Design review of a minibinder against archaeal TATA-box-binding protein

A loop phenylalanine stands out from the largely beta-stranded binding site on the target, an archaeal TATA-box-binding protein. The starting design, a helical minibinder of 70 residues, meets this ring with its third helix and lays its first two helices across the strands.

Target sequence: MLKIDIQNIVATSTLAEKLDLDVIAKSLDKVEYEPEQFPGLVYRLKKPKTTILLFRSGKANCTGAKTTDEVEDAFNLVLRELKNIGINVVEKPDIIIQNIVAISDLGVEFNLNEVAVGLGLDKVEYEPEQFPGLVYKFNNPSVAFLIFGSGKIVCAGAKKIDDLSKAVDRLIAELSSLGLLY

Starting binder: SVGFAKFLGRVFSVMEEHGIDDLPEAIDIADAVAILEEREEKFQFLKKWLEKNNIDLSDDKINELLDLLN

Here is the predicted structure of the unmutated complex.
Amino acid sequence: MLKIDIQNIVATSTLAEKLDLDVIAKSLDKVEYEPEQFPGLVYRLKKPKTTILLFRSGKANCTGAKTTDEVEDAFNLVLRELKNIGINVVEKPDIIIQNIVAISDLGVEFNLNEVAVGLGLDKVEYEPEQFPGLVYKFNNPSVAFLIFGSGKIVCAGAKKIDDLSKAVDRLIAELSSLGLLY
Amino acid sequence: SVGFAKFLGRVFSVMEEHGIDDLPEAIDIADAVAILEEREEKFQFLKKWLEKNNIDLSDDKINELLDLLN
Repeated sequence: MLKIDIQNIVATSTLAEKLDLDVIAKSLDKVEYEPEQFPGLVYRLKKPKTTILLFRSGKANCTGAKTTDEVEDAFNLVLRELKNIGINVVEKPDIIIQNIVAISDLGVEFNLNEVAVGLGLDKVEYEPEQFPGLVYKFNNPSVAFLIFGSGKIVCAGAKKIDDLSKAVDRLIAELSSLGLLY
Repeated sequence: SVGFAKFLGRVFSVMEEHGIDDLPEAIDIADAVAILEEREEKFQFLKKWLEKNNIDLSDDKINELLDLLN
């Protein structure tokens, strides 16, 4: 069974109807807010190791989590910190998982032309003059693969971790059946 | 999505051309850009990240990358 390395989970939540980012930047030490360069306030967490972006609209993004528990922990920590400084925020975050990205190393090198033909030229996008990887759309579950000649693959677009595992297993089975894996 | 996979691949290729062979970092920046709601936010965030990494891309090239997400 091939190891799948969850690289990143990104999620969103609405934490308030609005946020005064200037107040937050003055009240918290560990934030970056340079609105002339970027309109969001950057809150870097150590546990879990994640980044939360806060916007005036009350919306927030979480990036860098490797588990869904880490996503929930990150939003809850930021909500607690905002409450502690007197900001009016929601009681519980309404979290939406937007993307889960994983890397796997198949341990073999590919001829990407052979992969493209084998998977079906109508199902892949392979333009080596633009970049050295092959893009393969997978329909069940709905994800996209980026396949490199080195044997590394990226699986992206899943909203559930189980879908990543299922998709990677099916890709491996397909490549094997085509004689593209030893 | 296919658009995200293309964007990621092109960002990684740009990074490799500048001596940065770090696929996890390419994934992190591609995700961080893609989740932003506004095109101008995506542009500002990506441009700032590129400058921080000493990657000098024209505004036109940055916009070409972002078009892949559509």

All structures and binding changes here are computational predictions, unconfirmed by measurement. Each variant is made from the baseline, the best design up to that point, and compared with it.

1. Provided F4N+E41K is present, the binder's predicted hold loosens sharply. Binder F4, in helix 1, rests on target V101 and A156, while E41, in helix 3, only grazes target F38, P39 and F55. The variant has no reliable pose. Losing the hydrophobic ring is a plausible cause, but the charge reversal is not tested separately.

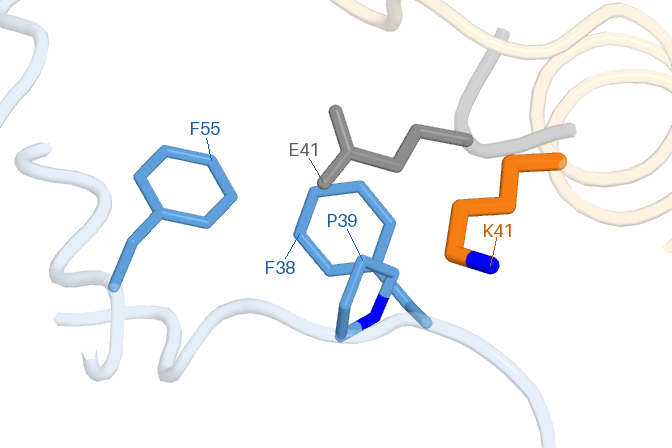
E41K beside target F38, P39 and F55, with the old side chain gray, the new one orange and target residues blue. The close-ups each come from a single predicted structure, whose polar contacts are dashed; the discussion ignores those that don't recur across predictions.

2. What E37K does to predicted binding is reduce it. Binder E37, in the loop after helix 2, forms a salt bridge with target K59, whereas lysine finds no steady contact. The likely cost is trading an attraction for a pair of like charges.

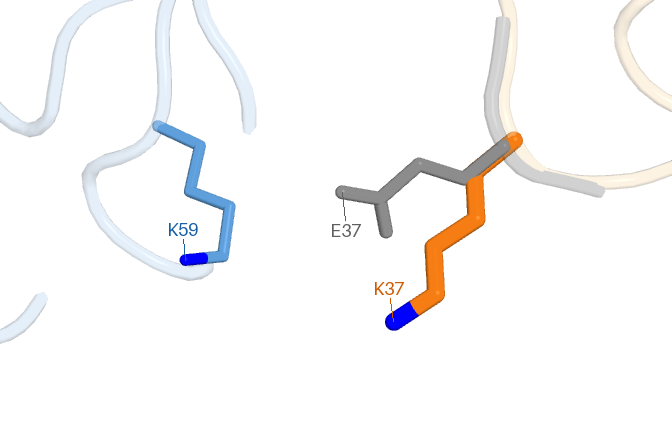
E37K beside target K59.

3. Built from the baseline, I35A+F45L+K48I is predicted to be the weaker binder. Binder I35, in helix 2, covers target V10, A11, T12, N61 and Q98; alanine reaches only V10. In helix 3, L45 mostly loses contact with target F38, and I48 trades a salt bridge with target E34 for packing against target Q37. Any of these losses could contribute.

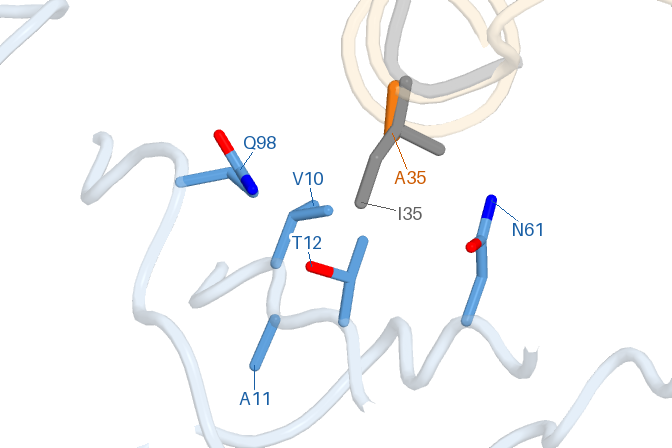
I35A among target V10, A11, T12, N61 and Q98.

4. For predicted binding, L8Y+L36I is very harmful. In the baseline, L8 of helix 1 lies against target L146 and V154, and loop residue L36 against target F38 and F55. The variant cannot be placed with confidence. Tyrosine's bulk or isoleucine's branching may spoil the fit.

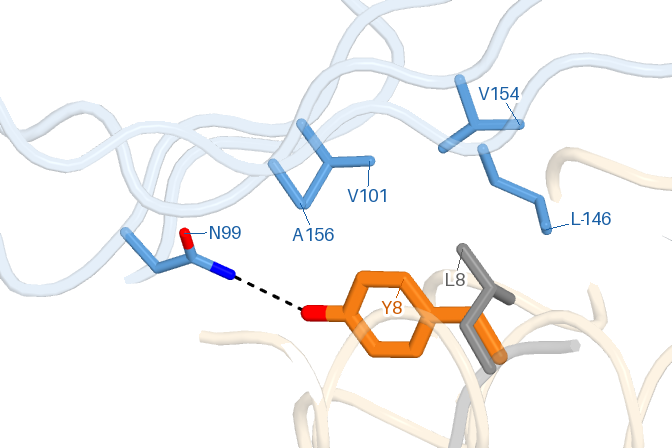
L8Y near target V101, L146, V154 and A156.

5. The K6Q+F45I variant loses predicted affinity. Neutral glutamine in helix 1 gives up the salt bridge from binder K6 to target E125. Binder I45 still meets target F38, but binder K48 loses its bridge to target E34. These losses may outweigh the relief of separating the like charges of binder K52 and target R44.

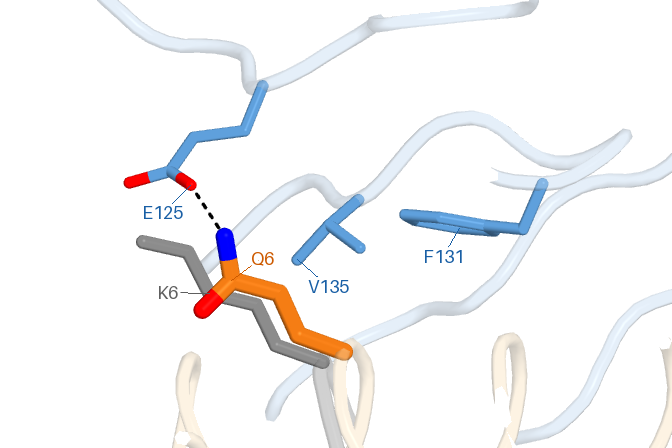
K6Q beside target E125, F131 and V135.

6. With I27F present, the modelled hold loosens greatly. Binder I27, in helix 2, nestles among target Q7, V101, I103 and V154. Phenylalanine yields no dependable pose, which suggests that the ring is too large for this spot despite being hydrophobic.

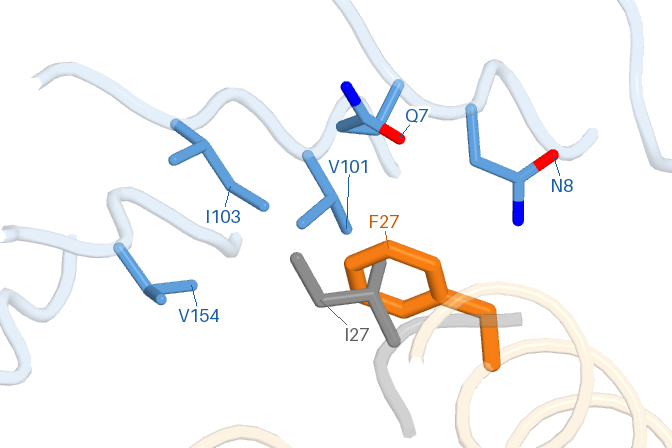
I27F among target Q7, N8, V101, I103 and V154.

7. What F4D+R10Y+F45I does to computed binding is reduce it severely. The original side chains pack in three places: F4 on target V101 and A156, R10 on target Q130 and F131, and F45 on target F38. No trustworthy pose emerges. As in variant 1, a polar replacement for binder F4 is suspect, though not isolated.

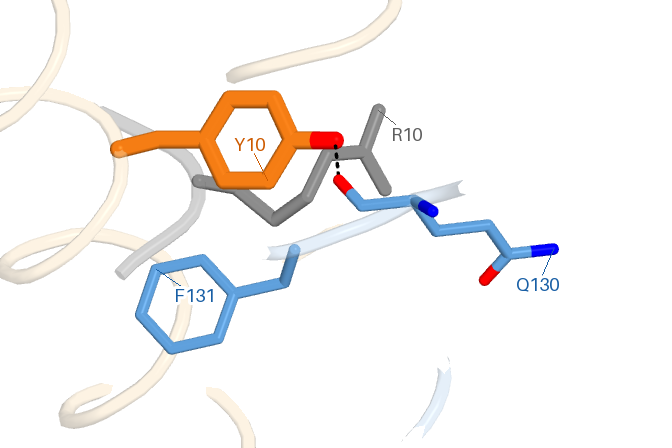
R10Y beside target Q130 and F131.

8. Made from the baseline, F45V is the weaker binder in the prediction. Valine still touches target F38, but binder K48 loses its bridge to target E34, and binder I35 leaves target A11. The pairing of binder K52 with target R44 also disappears. The echo of variant 5 suggests that the larger, aromatic side chain helps position helix 3.

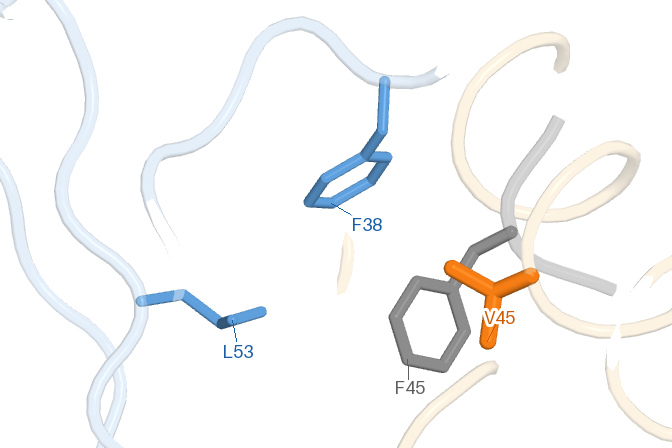
F45V near target F38 and L53.

9. For predicted binding, A5I+G9A is beneficial. In helix 1, binder A5 reaches only target V135, while isoleucine adds target A144, F145 and L146. Binder A9 packs against target F131 and L146, which glycine only skims. Fuller hydrophobic coverage probably explains the gain, although binder L8 loses its packing. Both mutations enter the baseline.

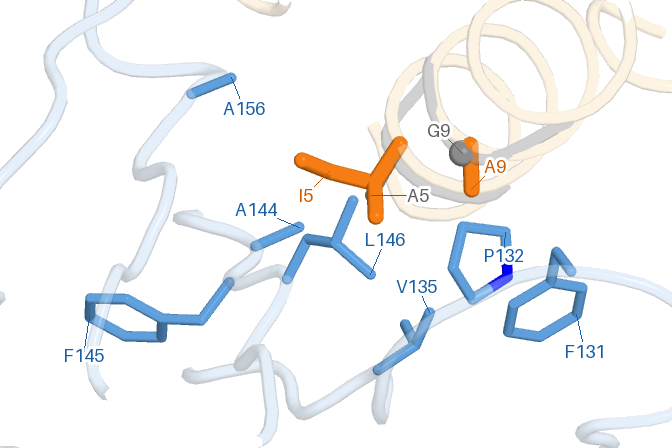
A5I+G9A among target F131, V135, A144, F145 and L146.

10. The D31S variant gains predicted affinity. Binder D31, in helix 2, hydrogen-bonds to target N8 and N99. Serine makes only glancing contacts, while binder D28 picks up a hydrogen bond to target N8 and binder L8 regains target V154. Burying a carboxylate here may cost more than its hydrogen bonds repay. D31S is carried forward.

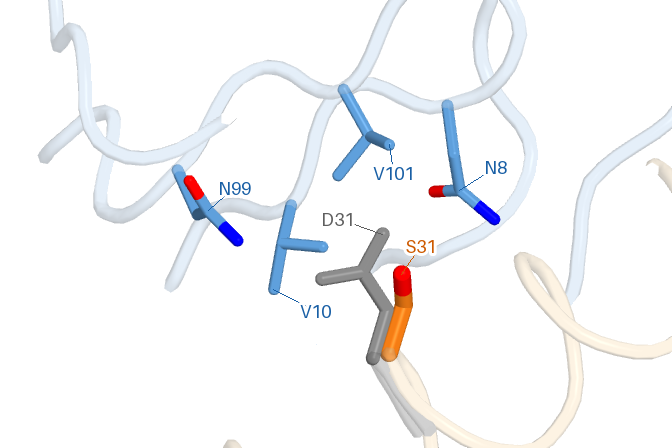
D31S among target N8, V10, N99 and V101.

11. With F12M+Q44L present, the predicted hold stays about the same. Methionine in helix 1 preserves the contact with target F148, so a ring seems dispensable there. In helix 3, leucine only brushes target Q37 and F38, where glutamine packs. Neither mutation is kept.

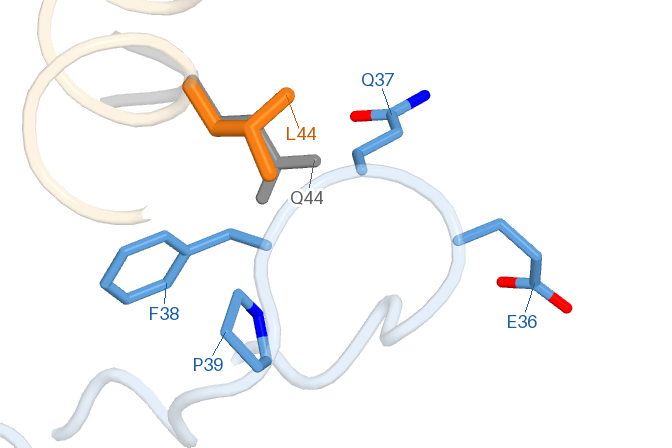
Q44L beside target E36, Q37, F38 and P39.

12. What E16Q+I35V does to modelled binding is improve it. Binder position 16, in helix 1, goes from no steady contact to grazing target P132. Binder V35 keeps target V10, N61 and Q98 but gives up T12. These contacts do not explain the gain. Both mutations join the baseline.

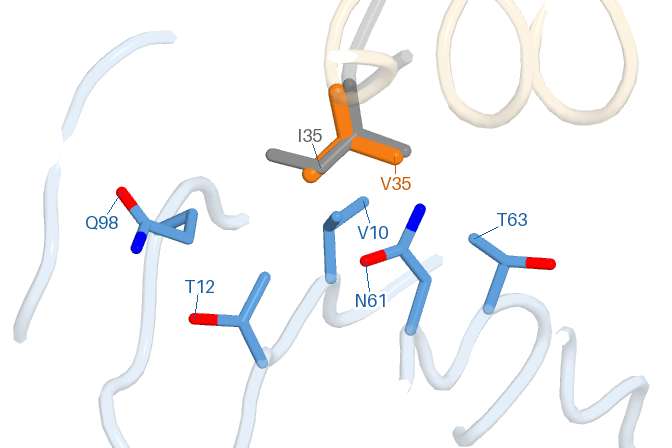
I35V among target V10, T12, N61 and Q98.

13. Built from that baseline, L36Y is predicted to be a far weaker binder. Tyrosine keeps target F38 but exchanges F55 for L53. Its binder neighbors suffer: V35 loses target Q98, and E37 its salt bridge with target K59. The larger side chain may displace the loop, a cost that new packing along helix 2 apparently cannot cover.

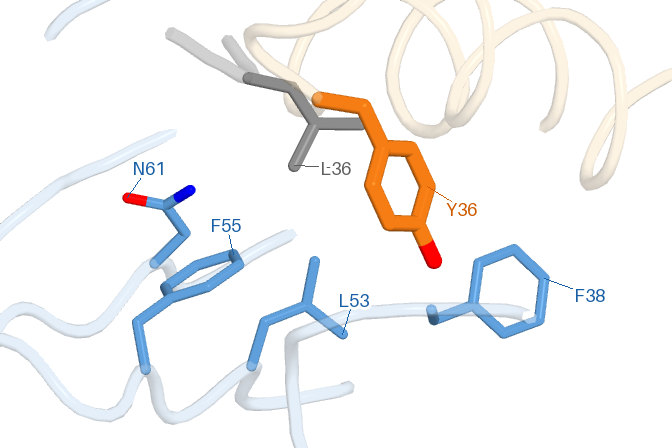
L36Y among target F38, L53, F55 and N61.

14. For predicted binding, K6R+N63R is inconsequential. Binder R6 preserves the salt bridge with target E125, suggesting that either positive side chain serves. Binder position 63, in helix 4, has no steady target contact before or after. The baseline stands.

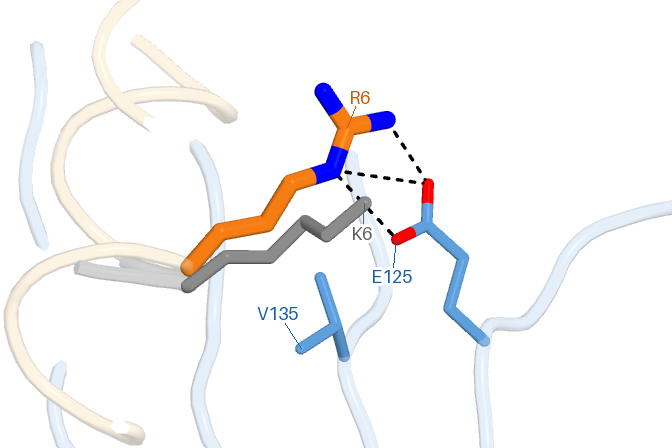
K6R beside target E125 and V135.

15. The I27V+S31H variant loses a great deal of predicted affinity. Binder V27 retains target Q7, V101 and I103. Binder H31 packs more widely than serine and hydrogen-bonds to target N8 and N99, as the original aspartate does. A larger polar group may again be costly to bury, though valine could share the blame.

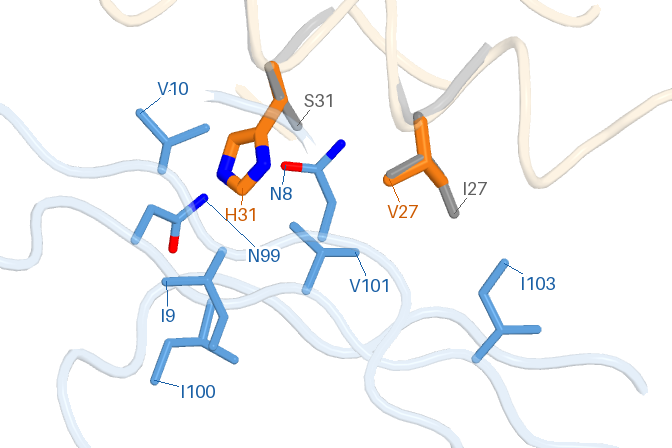
I27V+S31H near target N8, V10, N99, V101 and I103.

16. Provided A32E+Q44M+N63R is present, the predicted hold tightens. In helix 2, binder E32 packs against target T63, which alanine hardly reaches. Binder M44 keeps target Q37 and F38 and adds P39, while binder L8 and I27 regain target V154. Binder R63 has no steady contact, so the added packing is the likelier cause. All three mutations are carried forward.

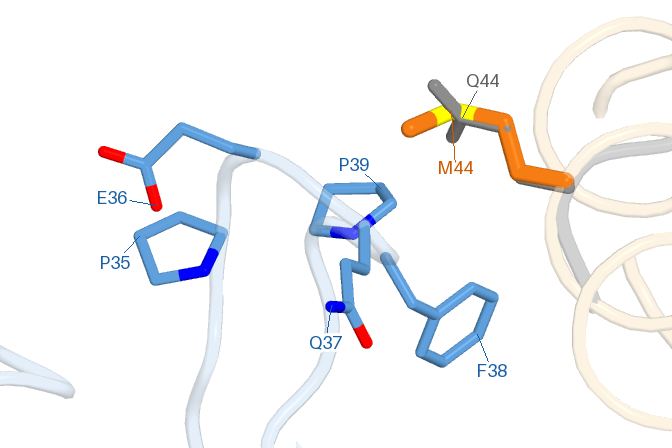
Q44M beside target P35, E36, Q37, F38 and P39.

17. What E37D+D60E does to computed binding is essentially nothing. Binder D37, though shorter, still bridges to target K59, and position 60 in helix 4 makes no steady contact either way. Together with variant 2, this suggests that charge matters more than length at binder position 37. The baseline is unchanged.

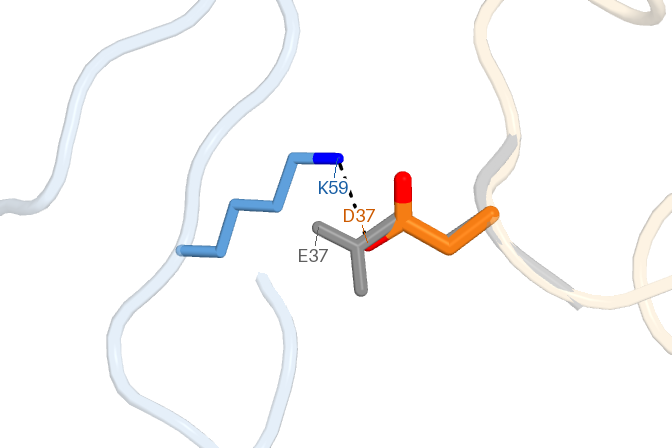
E37D beside target K59.

The best design overall is variant 16, which carries A5I+G9A+E16Q+D31S+A32E+I35V+Q44M+N63R relative to the start. It is predicted to bind far better than the starting design, with a confidently modelled interface.

Final binder: SVGFIKFLARVFSVMQEHGIDDLPEAIDIASEVAVLEEREEKFMFLKKWLEKNNIDLSDDKIRELLDLLN

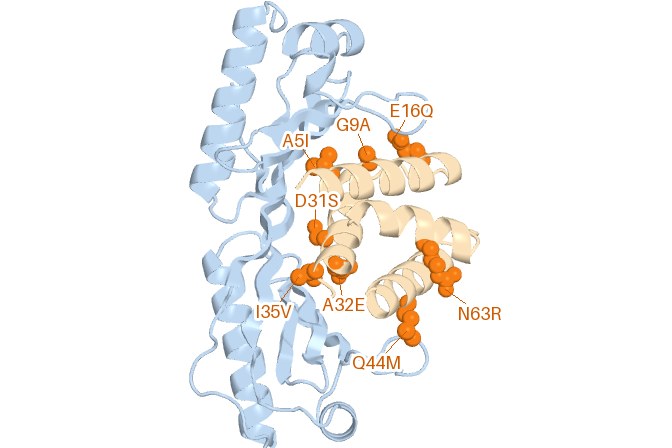
The final complex, with the target pale blue, the binder pale orange and side chains that differ from the start as orange spheres.

The predictions favor closely fitted hydrophobic side chains across the target's strands. On binder helix 1, that means F4 against target V101 and A156, the I5 and A9 pair around target L146, and phenylalanine or methionine at 12 against target F148. On helix 2, they favor isoleucine at 27, a small serine at 31 and, on evidence from a paired mutation, valine at 35. Target F38 is best surrounded by binder L36 and F45, with M44 a plausible help.

The favored charges are a positive residue at binder position 6, facing target E125, and an acidic one at 37, facing target K59. Binder K48 also forms a salt bridge, finally with target E32. The predictions argue against aromatic bulk at binder positions 27 and 36, aspartate at 31, lysine at 37 and valine at 45. Less certainly, because the evidence comes from combined mutations, they disfavor polar residues at 4, tyrosine at 8, histidine at 31 and alanine at 35.